# Redesigning a nanobody against a PemK/MazF family toxin

The target was a type II toxin-antitoxin system PemK/MazF family toxin from a Planctomycetota bacterium.

Target sequence: MYRRGDVVLVNYPFVTEAGVQQKLRPALVISDPNAPRRFPDDVMLAAITSQHVDHIMPNEVMVRAAAPDFPSTGLKVTSLVRLDFLMTVPSFLIRKAIGRLSPRQMTGVDECSKRSMGLK

Starting nanobody, numbered sequentially along the chain: QVQLVESGGGLVRTGGSLRLSCAASGSTSGIADMKWYRQAPGLQREWIATIFDGVPNEYASSVEGRFTGSRENEETVYLYLNNLEPEDTAVYYCEVDDWAEERDYWGQGTQVTVSS

A model of the two together, with the target as the first chain:
Amino acid sequence: MYRRGDVVLVNYPFVTEAGVQQKLRPALVISDPNAPRRFPDDVMLAAITSQHVDHIMPNEVMVRAAAPDFPSTGLKVTSLVRLDFLMTVPSFLIRKAIGRLSPRQMTGVDECSKRSMGLK
Amino acid sequence: QVQLVESGGGLVRTGGSLRLSCAASGSTSGIADMKWYRQAPGLQREWIATIFDGVPNEYASSVEGRFTGSRENEETVYLYLNNLEPEDTAVYYCEVDDWAEERDYWGQGTQVTVSS
Repeated sequence: MYRRGDVVLVNYPFVTEAGVQQKLRPALVISDPNAPRRFPDDVMLAAITSQHVDHIMPNEVMVRAAAPDFPSTGLKVTSLVRLDFLMTVPSFLIRKAIGRLSPRQMTGVDECSKRSMGLK
Repeated sequence: QVQLVESGGGLVRTGGSLRLSCAASGSTSGIADMKWYRQAPGLQREWIATIFDGVPNEYASSVEGRFTGSRENEETVYLYLNNLEPEDTAVYYCEVDDWAEERDYWGQGTQVTVSS
């Protein structure tokens, strides 16, 4: 069971010259496992990337490698949580959890999500 | 930075077997899945296998049933090539995608030559 705030590795399909290939990418679990859902195994995710960390956009939250709460995330380098790149996947696409964001980091995610989704 | 070194290639008769290995070194904390490709003379590089960590491996249809991958540890994988045919003659490469840095790394390749 994946919980809101878990950092996971997700199998992500990429189109290549050799066809579709799977690559692992980190993502943040944003769904609440206790909320009612049509399909209980679906997990809502926000993409995480280590690219463009020097050009953060308002719909992104930086997870800084230098921060004291970084080691618990399982990430390896400064990364961005993209609240404008949301997806719902079946749990079998999640390879494993590698860590969690701290409550402080999740407060930032909550505020950014409201803006990205047009909520007050 | 990740460095990959393939080894185990060589000359073998039709019907023979070889074991290839791929060893990763350097900053390997962001690698997990390791892939095998091959390139025959005059052809494009072809994906042939993905050696996953903790789930069943996947193979291209051209080699399924004849080639088998295995993992020794987080940095080293093998590819067992069985029932080799002359059409399997190629340079074999390993490749990883580092999920933390979002970068692909390739080895230099190892030659496999299958004689009649």

All structures and effects on binding described here were computed, not measured.

## Candidate 1: p.Trp99His

With p.Trp99His in its CDR3 loop, the nanobody was expected to be a much weaker binder than the parent sequence. Trp99 had nestled against the target's Leu9, Leu24, Pro26, Lys76 and Ile98, whereas the histidine version could not be placed reliably. A smaller, more polar ring probably could not cover this largely hydrophobic patch.

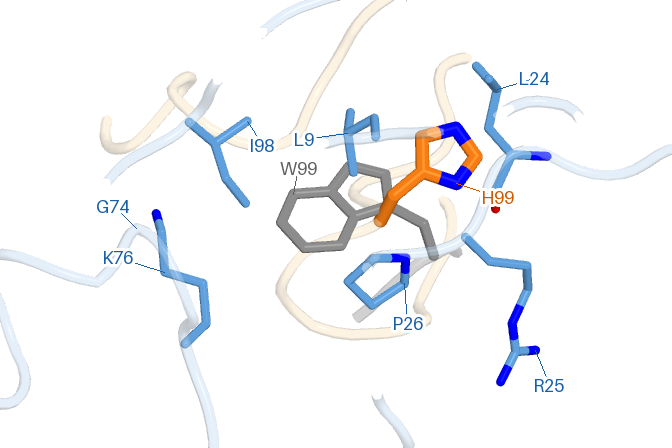
The p.Trp99His change, old side chain in gray and new in orange, with target residues including Leu9, Leu24, Pro26 and Ile98 in blue. Only one of the repeated predictions is pictured each time, with dashes for its possible hydrogen bonds; the text goes by what most predictions agree on, which may be fewer bonds.

## Candidate 2: p.Ala32Tyr and p.Val55Leu

Combining p.Ala32Tyr in CDR1 with p.Val55Leu in CDR2 was predicted to give a far weaker binder. Ala32 had grazed target Leu24, and Val55 had rested on target Arg95. No dependable complex emerged with the larger side chains. Crowding was plausible, but either change could have been responsible.

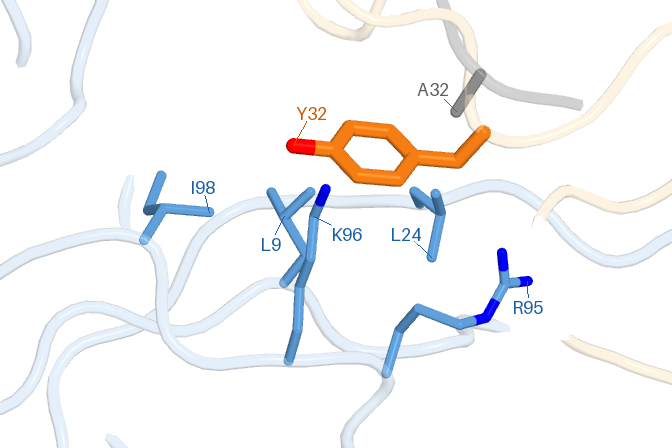
The p.Ala32Tyr change overlaid on the parent's pose, near target Leu9, Leu24 and Arg95.

## Candidate 3: p.Asp97Asn

The CDR3 change p.Asp97Asn left expected binding about the same and was not kept. Neutral asparagine still lay against target Lys23 but lost aspartate's salt bridge to target Arg25, while binder Lys35 gained a hydrogen bond to target Gln21. Either the bridge contributed little or the new bond offset its loss.

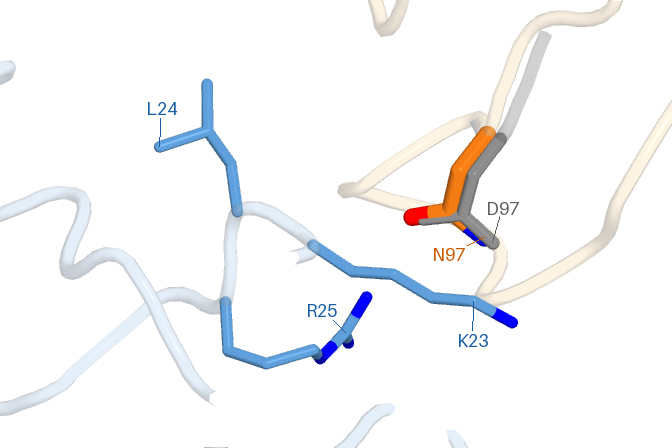
The p.Asp97Asn change beside target Lys23, Leu24 and Arg25.

## Candidate 4: p.Ala100Pro and p.Glu102Arg

A much weaker binder was expected from p.Ala100Pro with p.Glu102Arg, both in CDR3. Ala100 had touched target Lys76 and hydrogen-bonded through its backbone to target Ser50. Glu102 had formed a salt bridge with the target's Arg25 and hydrogen bonds with its Thr49 and Ser50 backbone.

The candidate's binding geometry was uncertain. Proline lacks a backbone NH, and arginine would bring like charges together, so either could have disrupted this network.

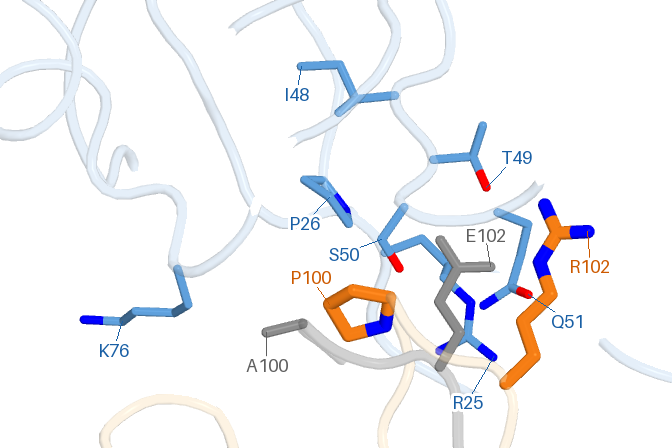
The p.Ala100Pro and p.Glu102Arg changes overlaid on the parent's pose, with target Arg25, Thr49, Ser50 and Lys76.

## Candidate 5: p.Lys35Gln

Carrying p.Lys35Gln in CDR1, this candidate was expected to bind about as well as the parent sequence, which stayed in place. Lysine's hydrogen bond to the backbone of target Gln22 disappeared, and glutamine found no lasting partner. That bond appeared dispensable.

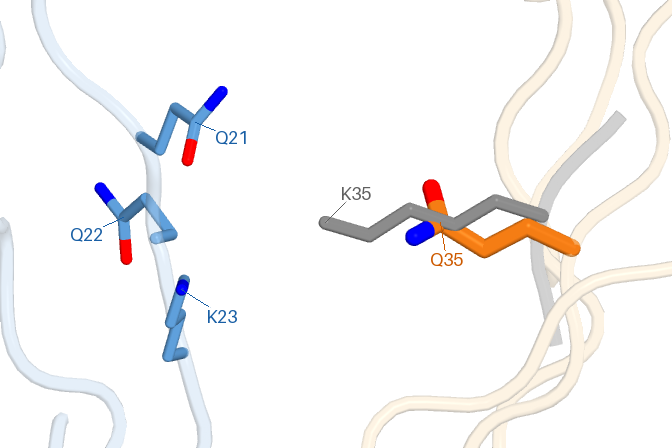
The p.Lys35Gln change near target Gln21, Gln22 and Lys23.

## Candidate 6: p.Lys35Ser and p.Asp97Trp

Together, p.Lys35Ser and p.Asp97Trp made neither a stronger nor a weaker predicted binder, and were not adopted. Trp97 lay along the target strand from Lys23 to Arg25 and hydrogen-bonded to its Leu24 backbone, while binder Ser29 reached target Lys76. These gains may have balanced the losses: position 35's bond to target Gln22, position 97's salt bridge and binder Glu102's packing against target Arg25.

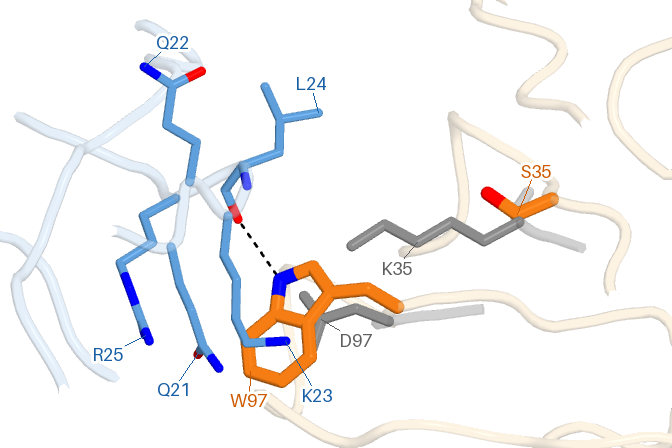
The p.Lys35Ser and p.Asp97Trp changes along target Gln21 to Arg25.

## Candidate 7: p.Asp33Gln and p.Asp104Ser

Pairing p.Asp33Gln in CDR1 with p.Asp104Ser in CDR3 was expected to yield a much weaker binder. The aspartates had formed salt bridges with target Arg95 and Lys23, respectively. Gln33 instead met the target's Leu24 and hydrogen-bonded to its Gln22 backbone, while Ser104 hardly reached Lys23. Losing two charge pairs probably hurt, though their shares could not be separated.

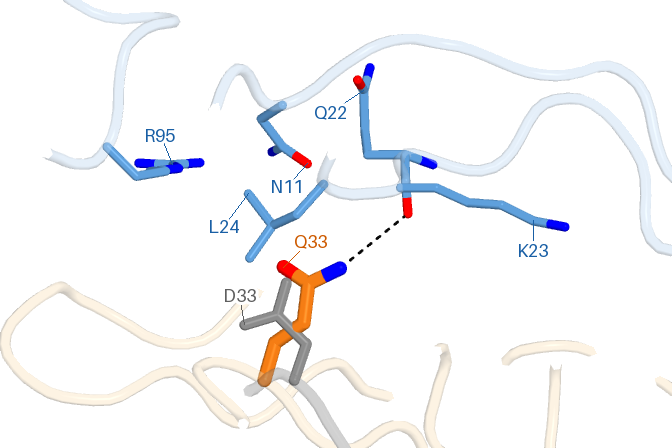
The p.Asp33Gln change with target Gln22, Leu24 and Arg95.

## Candidate 8: p.Asp33Trp

On its own, p.Asp33Trp made the nanobody a far weaker binder in the predictions. A bulky neutral ring replaced the carboxylate that had paired with target Arg95, and no convincing arrangement of the proteins remained. Lost charge, added size or both could have mattered.

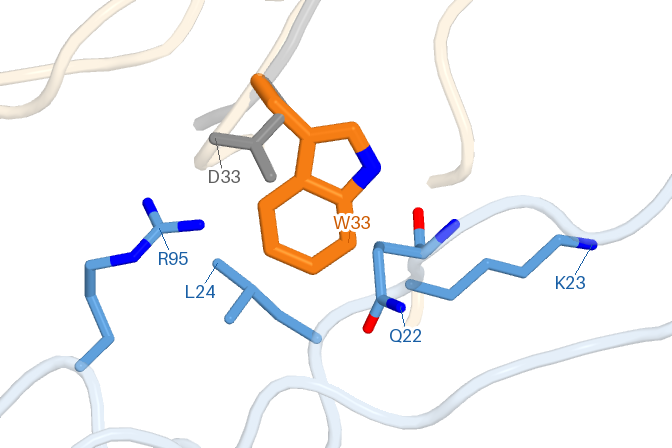
The p.Asp33Trp change overlaid on the parent's pose, near target Gln22, Leu24 and Arg95.

## Candidate 9: p.Asp97Arg

The charge reversal p.Asp97Arg was expected to produce a much weaker binder. Asp97 had contacted target Lys23 and Arg25, but the new complex was too uncertain to read. Since asparagine had been tolerated here, as had tryptophan in a paired change, repulsion from those basic residues seemed likelier than bulk as the cause.

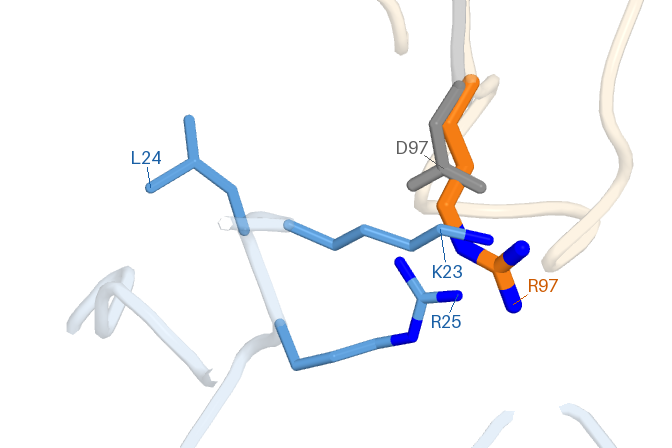
The p.Asp97Arg change overlaid on the parent's pose, beside target Lys23, Leu24 and Arg25.

## Candidate 10: p.Asp33Phe

Predicted binding was far weaker with p.Asp33Phe. The ring settled against the target's Asn11, Gln22, Lys23 and Leu24, and binder Asp97 gained a salt bridge to that lysine. Apparently none of this replaced Asp33's pairing with target Arg95: touching more of the target need not improve an interface.

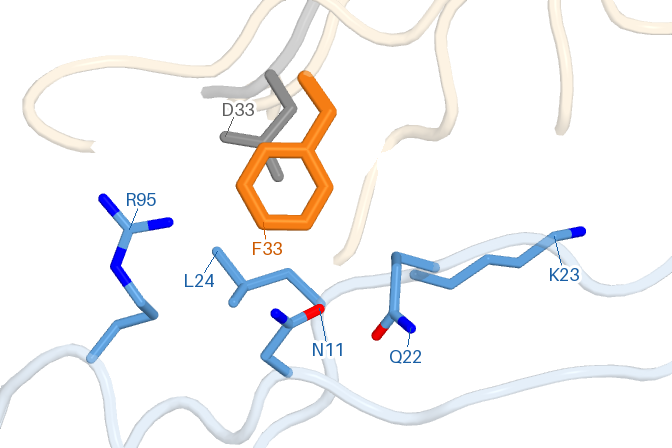
The p.Asp33Phe change among target Asn11, Gln22, Lys23, Leu24 and Arg95.

## Candidate 11: p.Asp98Glu

The candidate with p.Asp98Glu in CDR3 was expected to be a much weaker binder. Asp98 had only brushed target Arg25, yet lengthening it by one carbon left no trustworthy model of the complex. The contacts did not explain this result.

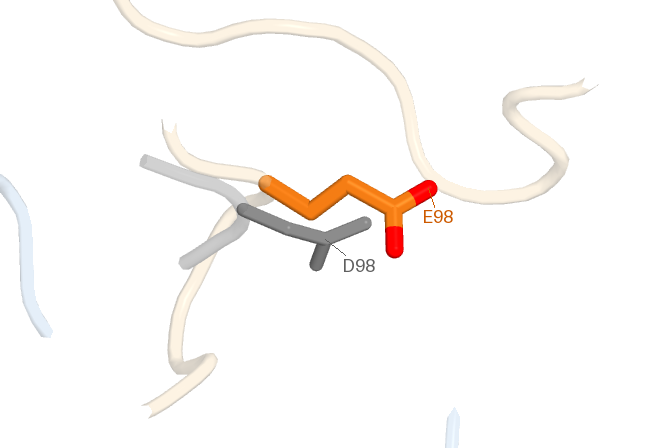
The p.Asp98Glu change overlaid on the parent's pose, with no target residue close enough to draw.

## Candidate 12: p.Asp98Gly

A far weaker binder was also predicted for p.Asp98Gly. Glycine removed the side chain that had skimmed target Arg25, and the nanobody's placement became unreliable. With glutamate faring badly too, Asp98 may have helped shape the loop that presented neighboring Trp99.

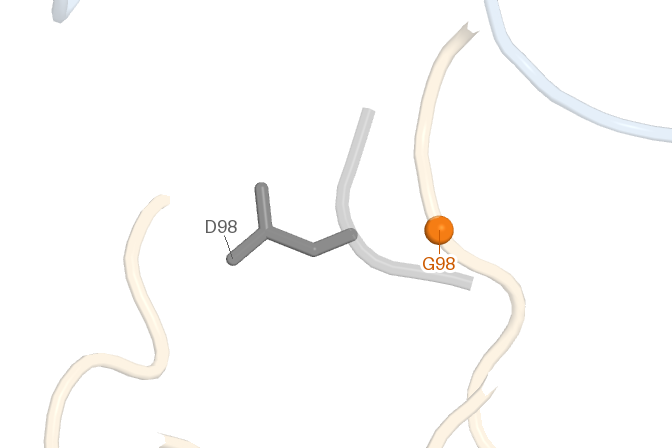
The p.Asp98Gly change overlaid on the parent's pose, with no target residue in drawing range.

## Candidate 13: p.Glu102Thr

After p.Glu102Thr, the nanobody was expected to be a much weaker binder. Threonine hydrogen-bonded to target Thr49 and Ser50 but could not reproduce glutamate's salt bridge to target Arg25. The nanobody shifted, and its Trp99 lost contact with target Pro26. Glutamate's charge and reach probably helped seat the loop.

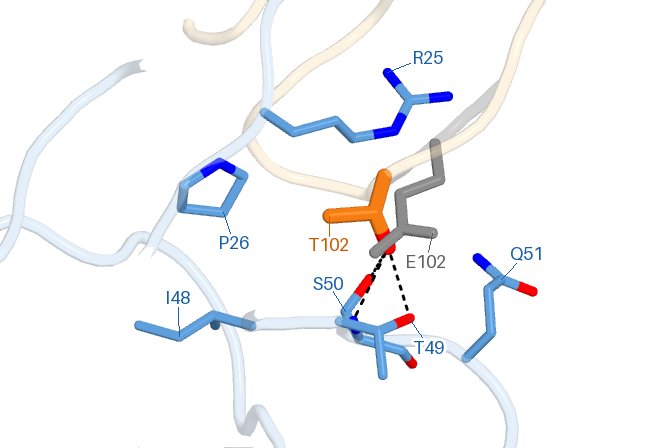
The p.Glu102Thr change with target Arg25, Pro26, Thr49 and Ser50.

## Candidate 14: p.Glu101Asp

Shortening a CDR3 side chain with p.Glu101Asp gave a comparable predicted binder, so the parent sequence stood. The backbone hydrogen bond to target Gln51 survived, although binder Glu102 stopped resting against that residue. A contact made through the backbone plausibly depended little on side-chain length.

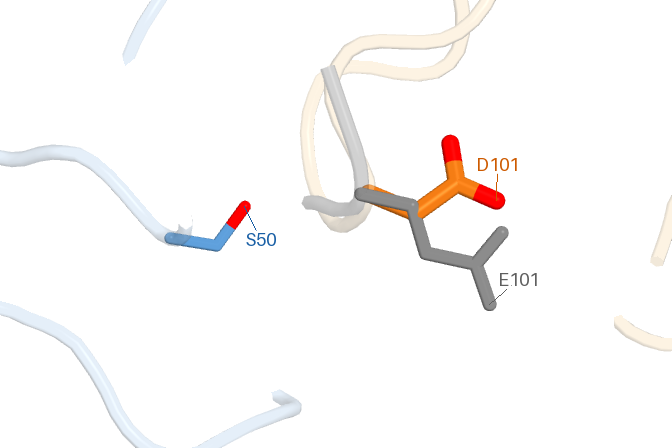
The p.Glu101Asp change near target Ser50.

## Candidate 15: p.Asp33Asn and p.Ala100Ser

The combination of p.Asp33Asn and p.Ala100Ser was expected to be a far weaker binder. Ser100 preserved alanine's contacts with target Ser50 and Lys76. Asn33 traded the salt bridge for hydrogen bonds to target Asn11 and Arg95, and binder Asp97 lost its packing against target Lys23. The missing charge fitted the other results at position 33, but serine could not be ruled out.

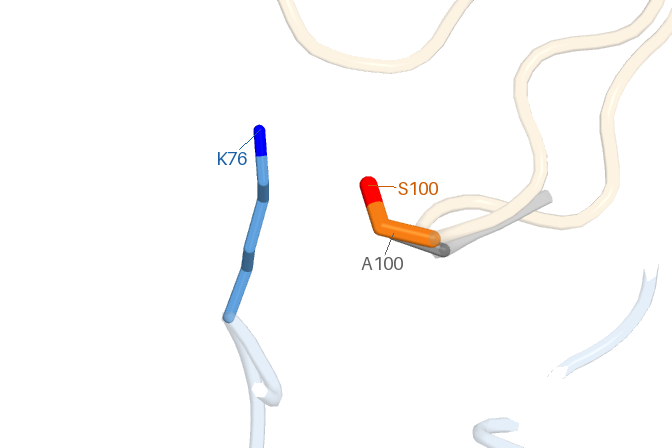
The p.Ala100Ser change beside target Lys76.

## Candidate 16: p.Glu101Leu

With p.Glu101Leu, the nanobody was expected to be a stronger binder, and it became the parent sequence. Leucine retained the backbone hydrogen bond to target Gln51 and added contact with Val77 in a target loop. Binder Lys35 also gained a hydrogen bond to target Gln21. A nonpolar side chain probably suited the valine better than either acid had.

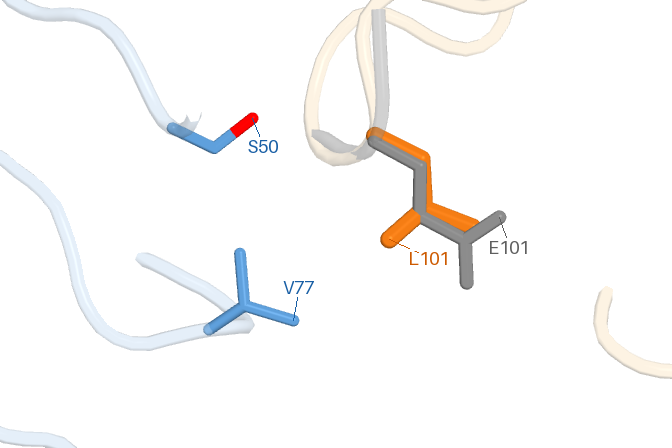
The p.Glu101Leu change with target Ser50 and Val77.

## Candidate 17: p.Ala32Ile and p.Met34Phe

Adding p.Ala32Ile and p.Met34Phe in CDR1 gave a stronger predicted binder than the Leu101 parent sequence, and both were kept. Ile32 pressed against target Leu24, which alanine had scarcely reached, and binder Trp99 gained contact with target Leu75. Neither methionine nor phenylalanine at position 34 consistently touched the target. Ile32 may have extended the hydrophobic interface and Phe34 may have adjusted the loops from within, but neither was tested alone.

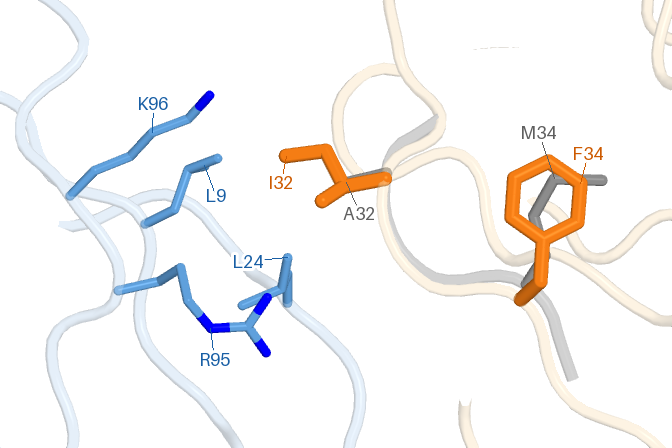
The p.Ala32Ile and p.Met34Phe changes with target Leu9, Leu24, Arg95 and Lys96.

## The design with p.Ala32Ile, p.Met34Phe and p.Glu101Leu

Candidate 17, carrying these three changes, was the best overall. Its interface was confidently modelled, and it was expected to be a much stronger binder than the starting nanobody.

Final sequence: QVQLVESGGGLVRTGGSLRLSCAASGSTSGIIDFKWYRQAPGLQREWIATIFDGVPNEYASSVEGRFTGSRENEETVYLYLNNLEPEDTAVYYCEVDDWALERDYWGQGTQVTVSS

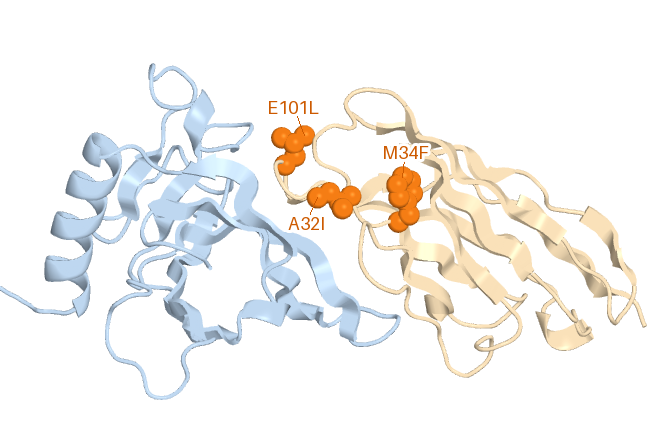
The whole final complex, target in pale blue and binder in pale orange, with side chains that differ from the start as orange spheres.

## What this target wanted from a binder

The predictions favored a hydrophobic anchor: binder Trp99 on the target patch around Leu9, Leu24, Pro26 and Ile98, with Ile32, introduced alongside Phe34, also covering Leu24. They preferred leucine to an acid at binder position 101, although its contact with target Val77 did not persist in the final model. The backbone at positions 100 and 101 tied CDR3 to target Ser50 and Gln51.

Around that anchor, they favored acids facing basic target residues, above all Asp33 opposite Arg95 and Glu102 opposite Arg25. Binder Asp104 paired with target Lys23 but was never changed alone, and binder Asp98 seemed worth preserving despite its slight contact. Binder positions 35 and 97 accepted the neutral replacements tried.

The predictions argued against shrinking Trp99 to histidine, neutralizing position 33 or 102, or placing a positive charge near target Lys23 and Arg25. Extra packing or hydrogen bonds did not appear to make up for losing either key salt bridge.